# Mutating a nanobody against a Roadblock/LC7 domain protein

The target is a bacterial Roadblock/LC7 domain-containing protein.

Target sequence: MSTAVSPDGARSAVEKLRDICADLRSCAIVGADGEVLAMSSENGWGAPVEQLWRAADEAGGGEVLQVHVATGGGELFAARSHEGGATAVATTNRFALASLMFCDLRAVLRDLELVAGPAPEGGDR

Starting nanobody: QVQLQESGGGLVQAGGSLRLSCAASGSDDEHFIMGWYRQAPGKQREFVAISLVTIISYAGSVKGRFTISRDNAKNTVYLQMNSLEPEDTAVYYCNVFDDIGVYWGQGTQVTVSA

A model of the two together, with the target as the first chain:
Amino acid sequence: MSTAVSPDGARSAVEKLRDICADLRSCAIVGADGEVLAMSSENGWGAPVEQLWRAADEAGGGEVLQVHVATGGGELFAARSHEGGATAVATTNRFALASLMFCDLRAVLRDLELVAGPAPEGGDR
Amino acid sequence: QVQLQESGGGLVQAGGSLRLSCAASGSDDEHFIMGWYRQAPGKQREFVAISLVTIISYAGSVKGRFTISRDNAKNTVYLQMNSLEPEDTAVYYCNVFDDIGVYWGQGTQVTVSA
Repeated sequence: MSTAVSPDGARSAVEKLRDICADLRSCAIVGADGEVLAMSSENGWGAPVEQLWRAADEAGGGEVLQVHVATGGGELFAARSHEGGATAVATTNRFALASLMFCDLRAVLRDLELVAGPAPEGGDR
Repeated sequence: QVQLQESGGGLVQAGGSLRLSCAASGSDDEHFIMGWYRQAPGKQREFVAISLVTIISYAGSVKGRFTISRDNAKNTVYLQMNSLEPEDTAVYYCNVFDDIGVYWGQGTQVTVSA
């Protein structure tokens, strides 16, 4: 189930992340159904993000709300709210502070939820 | 710029096996996520398998028959497909998710005859 996030709200979220995250390389806002609502660079974020949550939920045995992956090439952070809300996802240089990154991602998700109307029904979260 | 090249597709009889390979070039040695998707004629692209560092997940329809693996030194992901069925016929795409973005290969055809 997706929230009713506006495309303008999603674009504002991407721009805010670019302004406040010093280590940011790329970011996107993805709807619960895999639709990319805004992104900092051209790509196909939707399907990979959807499957990232599927894999995380399987490994965690329940609804996972954030994922952090660190590699030699950089770091990936993904966050979503309960009830199948949108995902905020970002990639960064190595050694970004995870708590600060998730704080920023959750802040933009919260802003998106405040300006979005209730999801068209039928849903949880 | 990441470039992806799939190989290993072809025609195989039902019950047979194929091994797909996807080599990534033009990027760092490590990728966050590597995976396989497929698209049959007239259908939407669907998920097959994903490797997220140490976490591996499969679509229900291929679990137990397909195995994803990766060789990070070669920046290559593999899909071992066993016990193939006609319903597995599709173009198979590899997918890489790294610090710059998400990349897709051009696809390799797999055809499973009855």

All structures here are computed rather than measured, as is every verdict on whether a mutation helps binding, hurts it or leaves it alone.

## Binder positions 32 and 52

The first mutant, F32Y+L52V+Y58S (numbered sequentially along each chain, without an antibody scheme), ranks worse than the starting nanobody. Originally, binder Phe32 rests against target Thr71, Gly74, Glu75, Leu76 and Thr91, binder Leu52 meets target Val69, and binder Tyr58 grazes target Arg54. The mutant cannot be placed reliably on the target, so there are no new contacts to show which mutation is responsible.

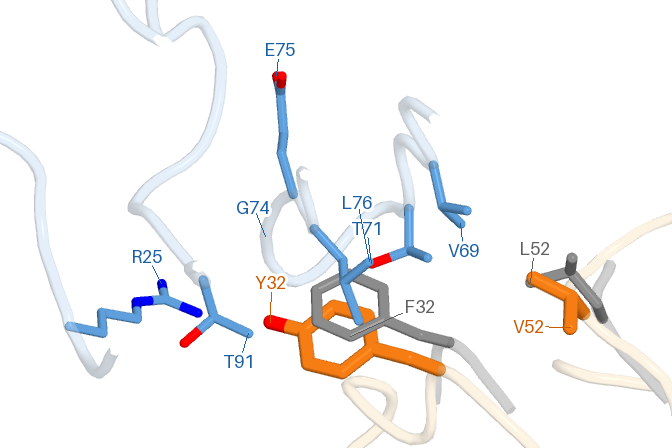
F32Y and L52V near target Val69, Thr71, Leu76 and Thr91, with old side chains in gray, new ones in orange and target residues in blue. The close-ups each come from a single predicted structure, whose polar contacts are dashed; the text counts only contacts that most of the models share.

E30D+L52E is predicted to destabilize the complex severely, and it too yields no trustworthy pose. Binder Glu30 only skims target Thr71, Gly72 and Gly73, and aspartate keeps its charge. The likelier culprit is L52E, which puts a carboxylate where a hydrocarbon side chain covered target Val69.

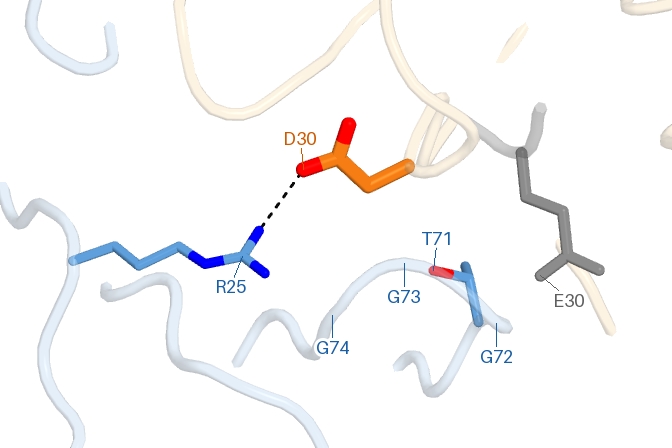
E30D beside target Thr71, Gly72, Gly73 and Gly74.

With L52S+G101N, the nanobody is predicted to bind far more weakly, and its position on the target is uncertain. Serine is small and polar, a poor substitute for leucine against target Val69. Asparagine also adds a side chain where binder Gly101 brushes target Asn43, so either mutation could contribute. The starting nanobody remains the parent sequence.

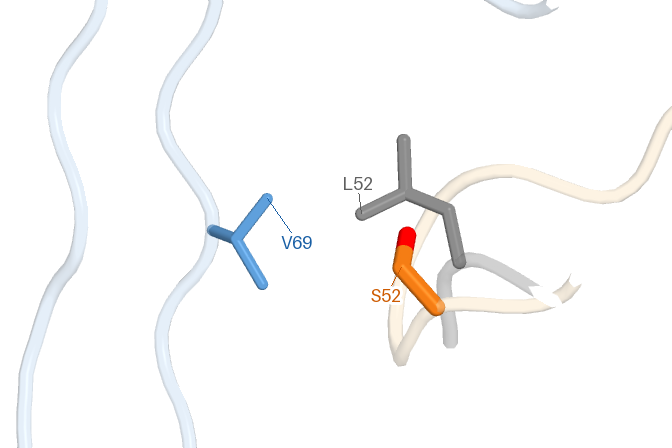
L52S next to target Val69.

## CDR3 and target Arg25

D99P is predicted to boost binding, and this mutant becomes the parent sequence. Binder Asp99 formed a salt bridge with target Arg25 and backbone hydrogen bonds to target Ser26 and Thr91. Proline gives up the bridge and the Ser26 bond, but keeps the Thr91 bond, still leans on Arg25 and gains contact with target Gly73 and Gly74. Its ring restricts the backbone and can sit close to glycines, which may outweigh the lost charge pair.

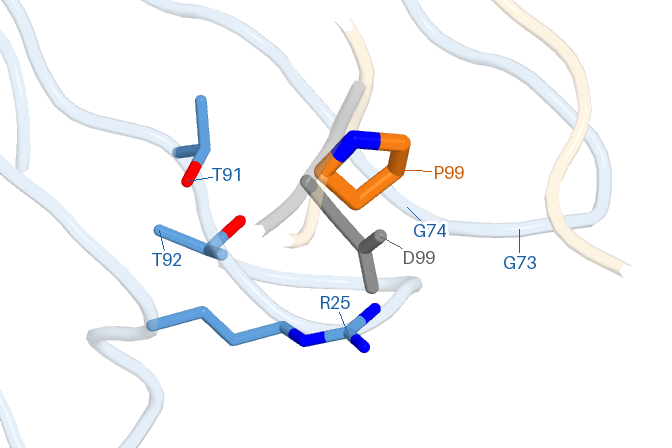
D99P among target Arg25, Gly73, Gly74 and Thr91.

## The patch around target Trp45, Leu52 and Leu76

The modelled interface deteriorates sharply with F32Y+I33K. In the parent sequence, binder Phe32 lies across a surface that includes target Val69 and Leu76, while binder Ile33 touches target Leu52. An added hydroxyl and a positive charge could both be costly to bury here, though without a dependable pose their effects cannot be traced.

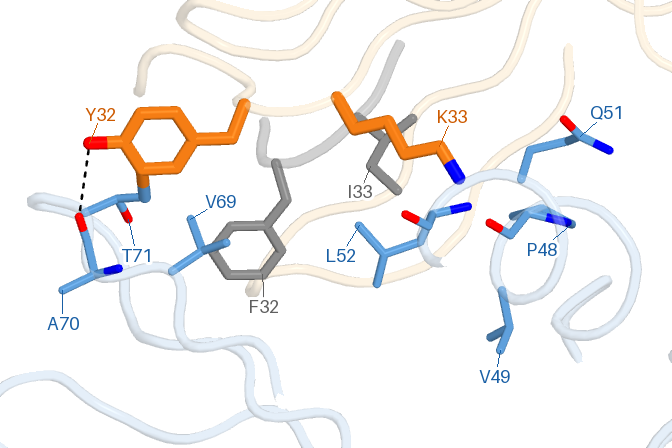
F32Y and I33K with target Pro48, Leu52, Val69 and Thr71.

F97H+G101Y is predicted to diminish binding. Binder Phe97 pressed against target Trp45 and Leu76, whereas the more polar histidine only grazes target Gly46, Ala47 and Pro48. The new Tyr101 reaches target Asn43, but binder Phe32 and Ile33 lose target Val69 and Leu52, respectively. The contacts gained apparently do not repay the lost hydrophobic packing.

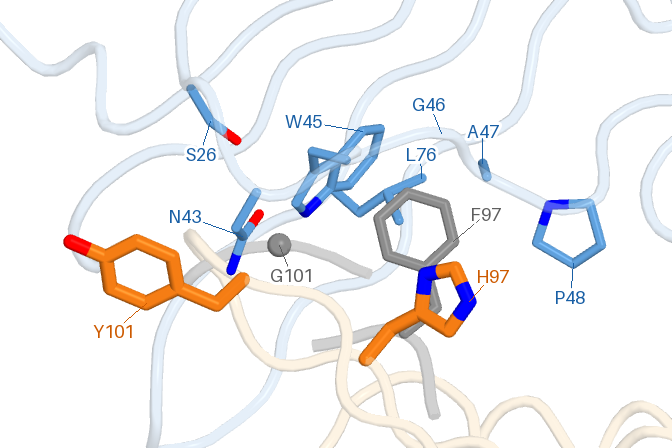
F97H and G101Y near target Asn43, Trp45, Pro48 and Leu76.

## Target Arg25 and the glycine turn

E30D+I100D is predicted to stabilize the complex, and both mutations are carried forward. Binder Glu30 contacted target Thr71, while the shorter Asp30 also fits against Gly72 and Gly73 and hydrogen-bonds to the Gly73 backbone. Glycines leave their backbone accessible, which suits a short polar partner.

In CDR3, binder Ile100 had little contact with target Arg25, but Asp100 forms a salt bridge with it, restoring the kind of pairing that D99P removed. Binder Pro99 also gains a backbone bond to target Ser26. Either mutation, or both, could account for the improvement.

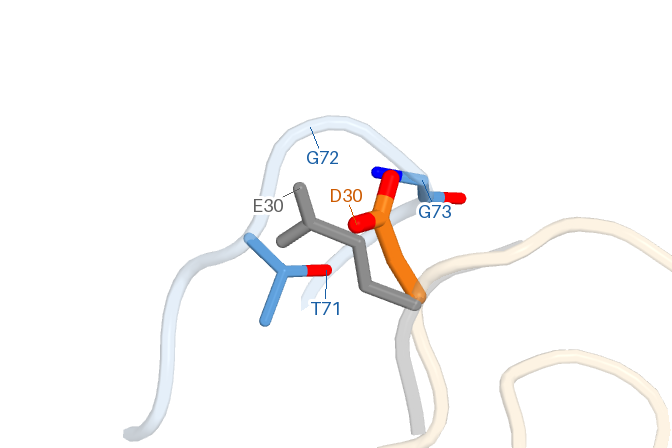
E30D at target Thr71, Gly72 and Gly73.

## Aliphatic side chains facing target Leu52 and Val69

I33L leaves predicted binding essentially unchanged. Both isomers rest on target Leu52, and a new contact between binder Asn95 and target Pro48 brings no evident benefit. The site seems to accept either branching pattern in a hydrophobic side chain of this size. The parent sequence keeps Ile33.

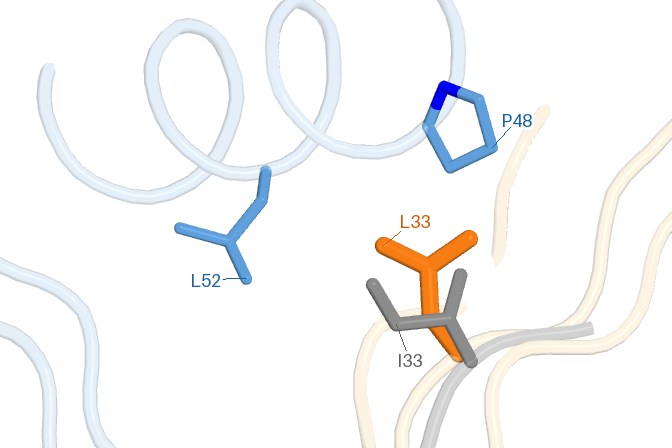
I33L beside target Pro48 and Leu52.

V53A ranks about level with the parent sequence and is not adopted here. Valine and alanine both make only glancing contact with target Val69, so trimming the side chain probably removes little useful packing.

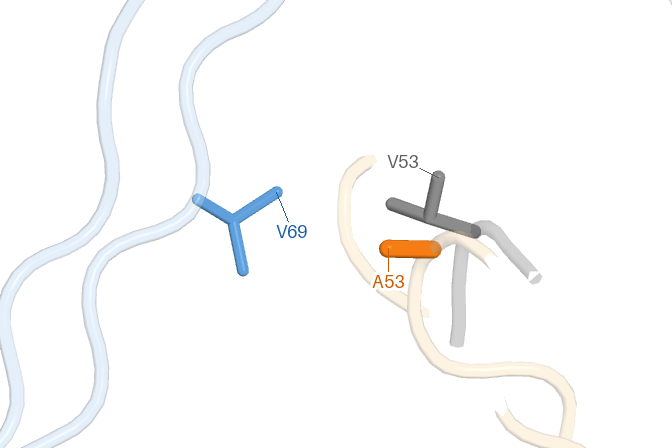
V53A next to target Val69.

## The target helix and the loop leading into it

I55V+D100T+V102L ranks far worse than the parent sequence. Neutral Thr100 cannot keep the salt bridge to target Arg25. Binder Val102 lay against target Gly44 and Trp45, but the longer leucine meets Pro48 instead, and binder Tyr37 and Trp104 lose interactions with target Ala47. Binder Val55 does sit more snugly on target Ala55 and Ala59 than isoleucine did, which points toward the CDR3 mutations as the source of the damage.

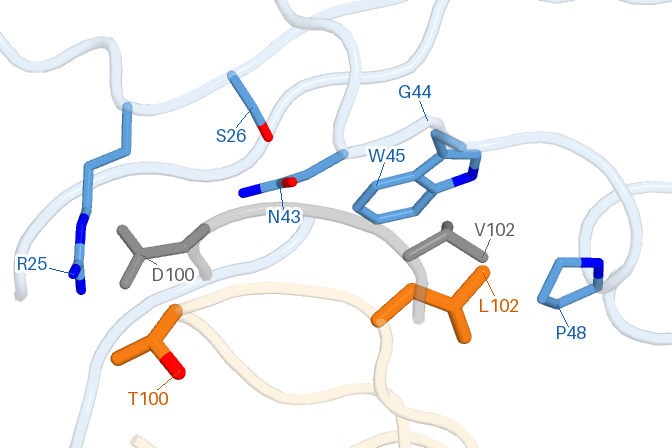
V102L and D100T with target Arg25, Gly44, Trp45 and Pro48.

The S57H+G101M+V102S mutant is predicted to bind more weakly. Binder His57 preserves serine's hydrogen bond to target Glu58 and adds contact with Arg54 and Ala55, while binder Met101 reaches target Asn43. Ser102, however, lacks valine's packing against target Gly44 and Trp45, and CDR1 loses contacts with target Leu52, Val69 and Thr71. Gains at the rim seem a poor trade for these losses.

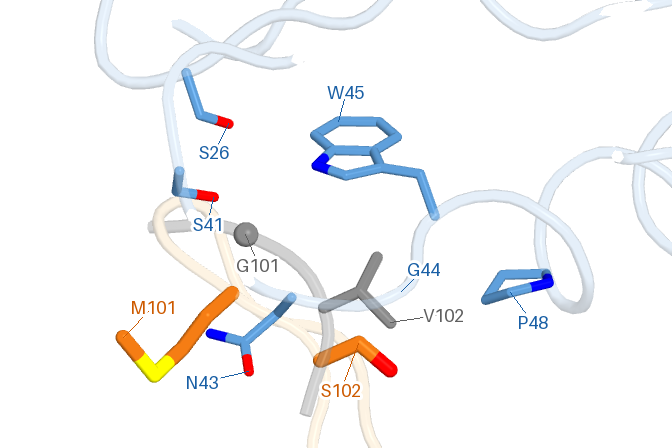
V102S and G101M near target Asn43, Gly44 and Trp45.

With D30Q+N95W, the modelled interface holds roughly steady, and the parent sequence stays as it is. Binder Gln30 loses aspartate's fit against the target's glycine turn, including the bond to Gly73. Meanwhile Trp95 spreads over target Ala47, Pro48 and Gln51, where asparagine only brushed Pro48. A loss and a gain may be cancelling, although neither mutation is tested alone.

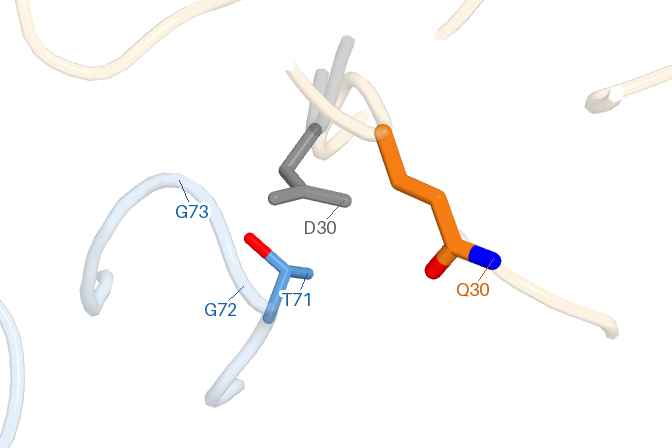
D30Q beside target Thr71, Gly72 and Gly73.

## Binder positions 32 and 97

D28P+F32S is predicted to diminish binding greatly. Binder Asp28 hardly touched target Gly73, so proline has little direct contact to lose. Binder Phe32, in contrast, spanned target Val69, Thr71, Gly74, Glu75, Leu76 and Thr91, and serine retains only a faint touch on Thr71. Removing the ring is the most plausible cause, since such a small side chain cannot cover that surface.

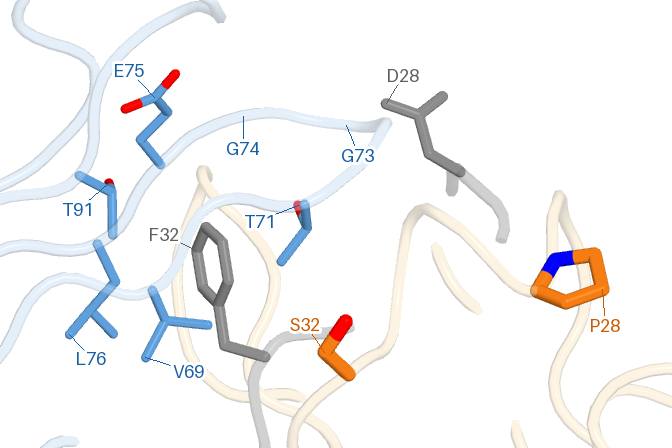
F32S and D28P with target Val69, Thr71, Gly73, Leu76 and Thr91.

I50Y+F97L+V102Y is predicted to destabilize the complex. Binder Ile50 touched target Gln51, and tyrosine extends along the helix, hydrogen-bonding to the backbone of Gln51 and Ala55. Binder Leu97 keeps target Trp45 but swaps Leu76 for Pro48, while binder Tyr102 leaves Trp45 for Ala47 and Pro48. In the framework, Tyr37 loses its hold on target Ala47 and Phe47 loses target Gln51. The bulky new tyrosines may be displacing contacts that already fit.

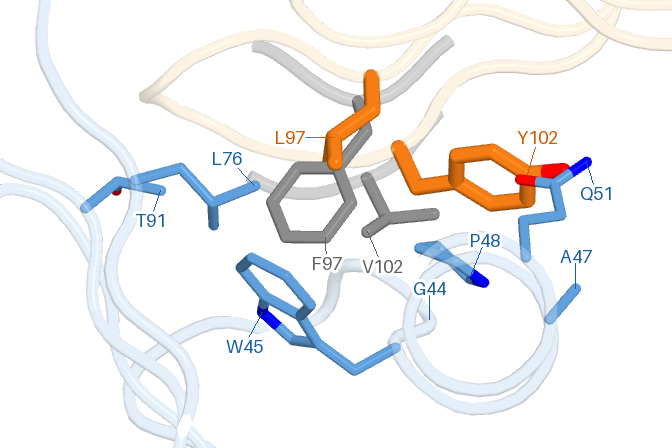
V102Y and F97L among target Gly44, Trp45, Ala47, Pro48 and Leu76.

With H31P+F97L, the modelled interface improves, and this mutant becomes the parent sequence. Binder His31 had no stable target contact, and Pro31 only grazes target Thr71. Binder Leu97 holds target Trp45 but gives up Leu76. These direct contacts do not explain the gain.

Nearby, however, binder Asp30 gains a backbone hydrogen bond to target Thr71, and binder Phe47 and Pro99 pick up target Arg54 and Gly73, respectively. Proline may steady CDR1 in a useful shape, but its effect is not separated from that of the leucine.

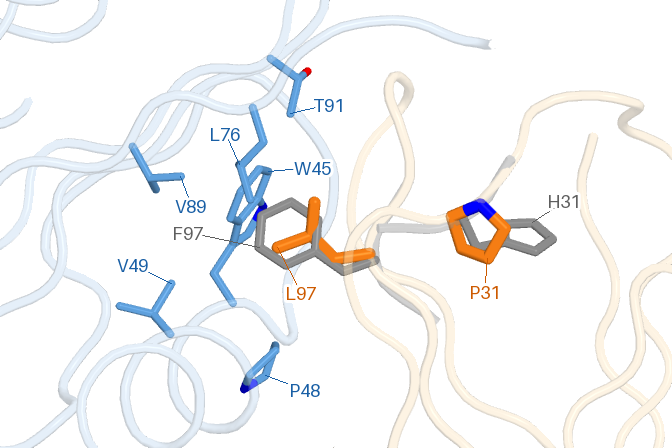
F97L and H31P near target Trp45, Pro48, Leu76 and Thr91.

## CDR2 opposite target Leu52

L52V+V53A+D98N is predicted to bind more tightly, and all three mutations enter the parent sequence. Binder Leu52 had only light contact with target Leu52 and Val69, whereas valine settles against target Leu52. Binder Ala53 still skims target Val69, and Asn98 sheds a negative charge while lightly touching target Ser26 and Thr91.

V53A alone was neutral earlier, so the compact valine and the lost charge are the likelier contributors. L52V also appeared in the first mutant, which ranked worse, a reminder that a combination says little about any one of its members.

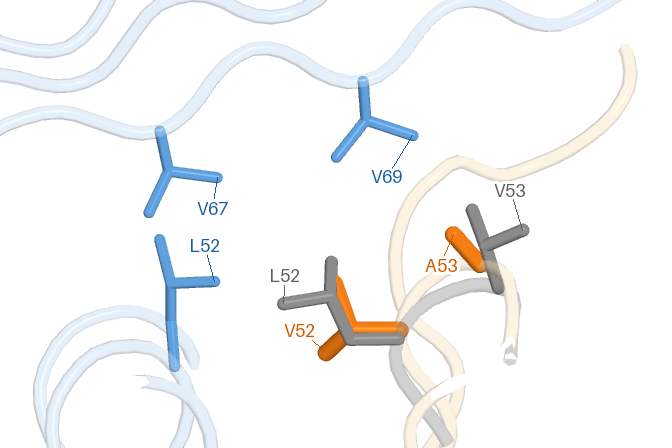
L52V and V53A facing target Leu52, Val67 and Val69.

## Target Asn43, Pro48 and the surface under CDR1

N95M+G101M ranks worse than the parent sequence. Binder Met95 loosens the contact that asparagine made with target Pro48. Binder Met101 reaches target Asn43, and its CDR3 neighbors form backbone hydrogen bonds to that residue, but binder Tyr37 loses its packing against target Ala47 and Gln51. Drawing the loop toward Asn43 may compromise the fit along the helix.

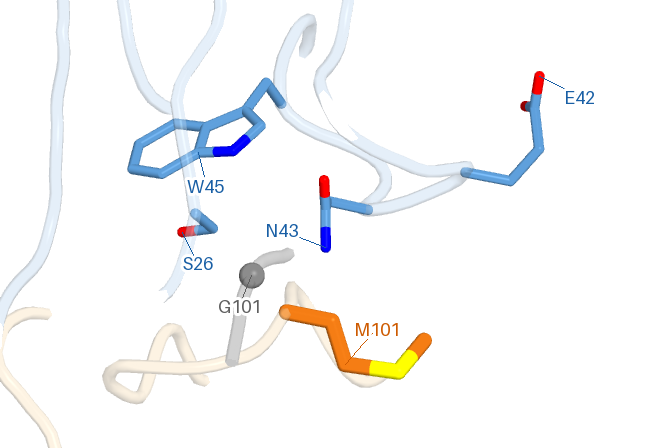
G101M beside target Ser26, Glu42, Asn43 and Trp45.

F32D+V102N is predicted to destabilize the complex strongly. Of the broad target surface under binder Phe32, aspartate keeps only Thr71, and it brings a charge to a partly hydrophobic site. Binder Asn102 hydrogen-bonds to the backbone of target Gly44 and retains Pro48 but loses Trp45. Binder Ile33 also parts from target Leu52 and Leu76, and binder Asp29 loses its salt bridge to target Arg25. The loss of nonpolar packing probably dominates.

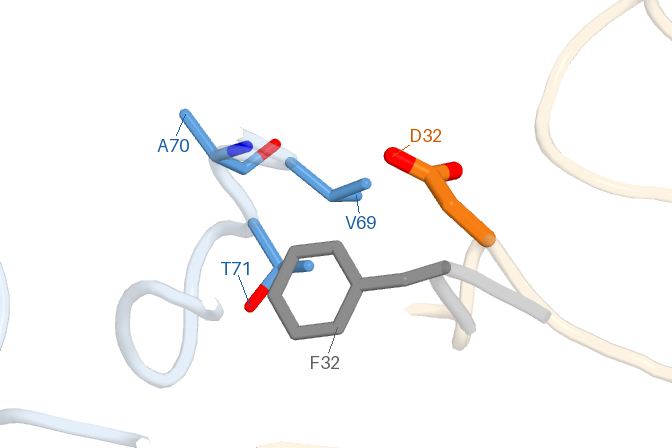
F32D near target Val69, Ala70 and Thr71, with the old binder laid onto the new pose.

## The whole interface

The best design overall is the L52V+V53A+D98N mutant, which carries E30D+H31P+L52V+V53A+F97L+D98N+D99P+I100D relative to the start. It ranks far better than the starting nanobody, and its interface is predicted with confidence.

Final nanobody: QVQLQESGGGLVQAGGSLRLSCAASGSDDDPFIMGWYRQAPGKQREFVAISVATIISYAGSVKGRFTISRDNAKNTVYLQMNSLEPEDTAVYYCNVLNPDGVYWGQGTQVTVSA

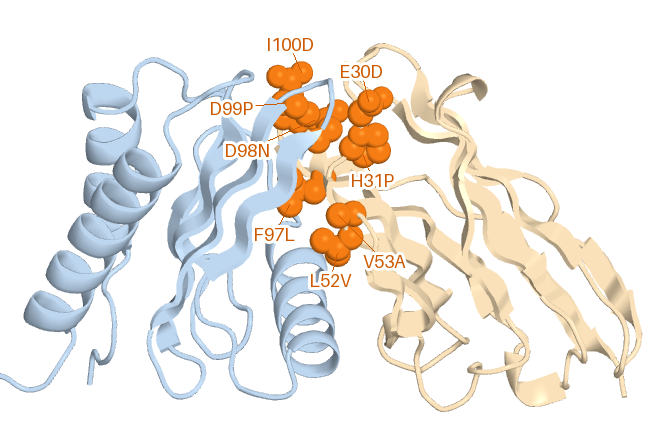
The final complex, with the target in pale blue, the binder in pale orange and side chains that differ from the start as orange spheres.

## What this target wants from a binder

The predictions favor a hydrophobic center built around binder Phe32, which covers the target surface formed by Val69, Thr71, Gly74, Glu75, Leu76 and Thr91. Beside it, they favor isoleucine or leucine at binder position 33 and a nonpolar residue such as valine at 52, both facing target Leu52. Leucine or phenylalanine at binder position 97 and valine at 102 cover target Trp45.

Around that center, the favored designs use short acidic side chains: binder Asp30 near target Thr71 and the glycine turn, and binder Asp29 and Asp100 paired with target Arg25. Proline at binder position 99 is the only improvement shown in isolation, while Pro31 arrives as part of a pair. Along the target helix, binder Tyr37, Phe47, Ile50 and Ile55 supply packing, and Ser57 hydrogen-bonds to target Glu58.

The predictions disfavor mutants that replace binder Phe32 or Val102, put polar or charged residues at 33, 52 or 97, or add a side chain at Gly101, although each of these was tried only alongside other mutations. New contacts at the rim, especially with target Asn43, are not expected to pay when they come at the cost of existing packing.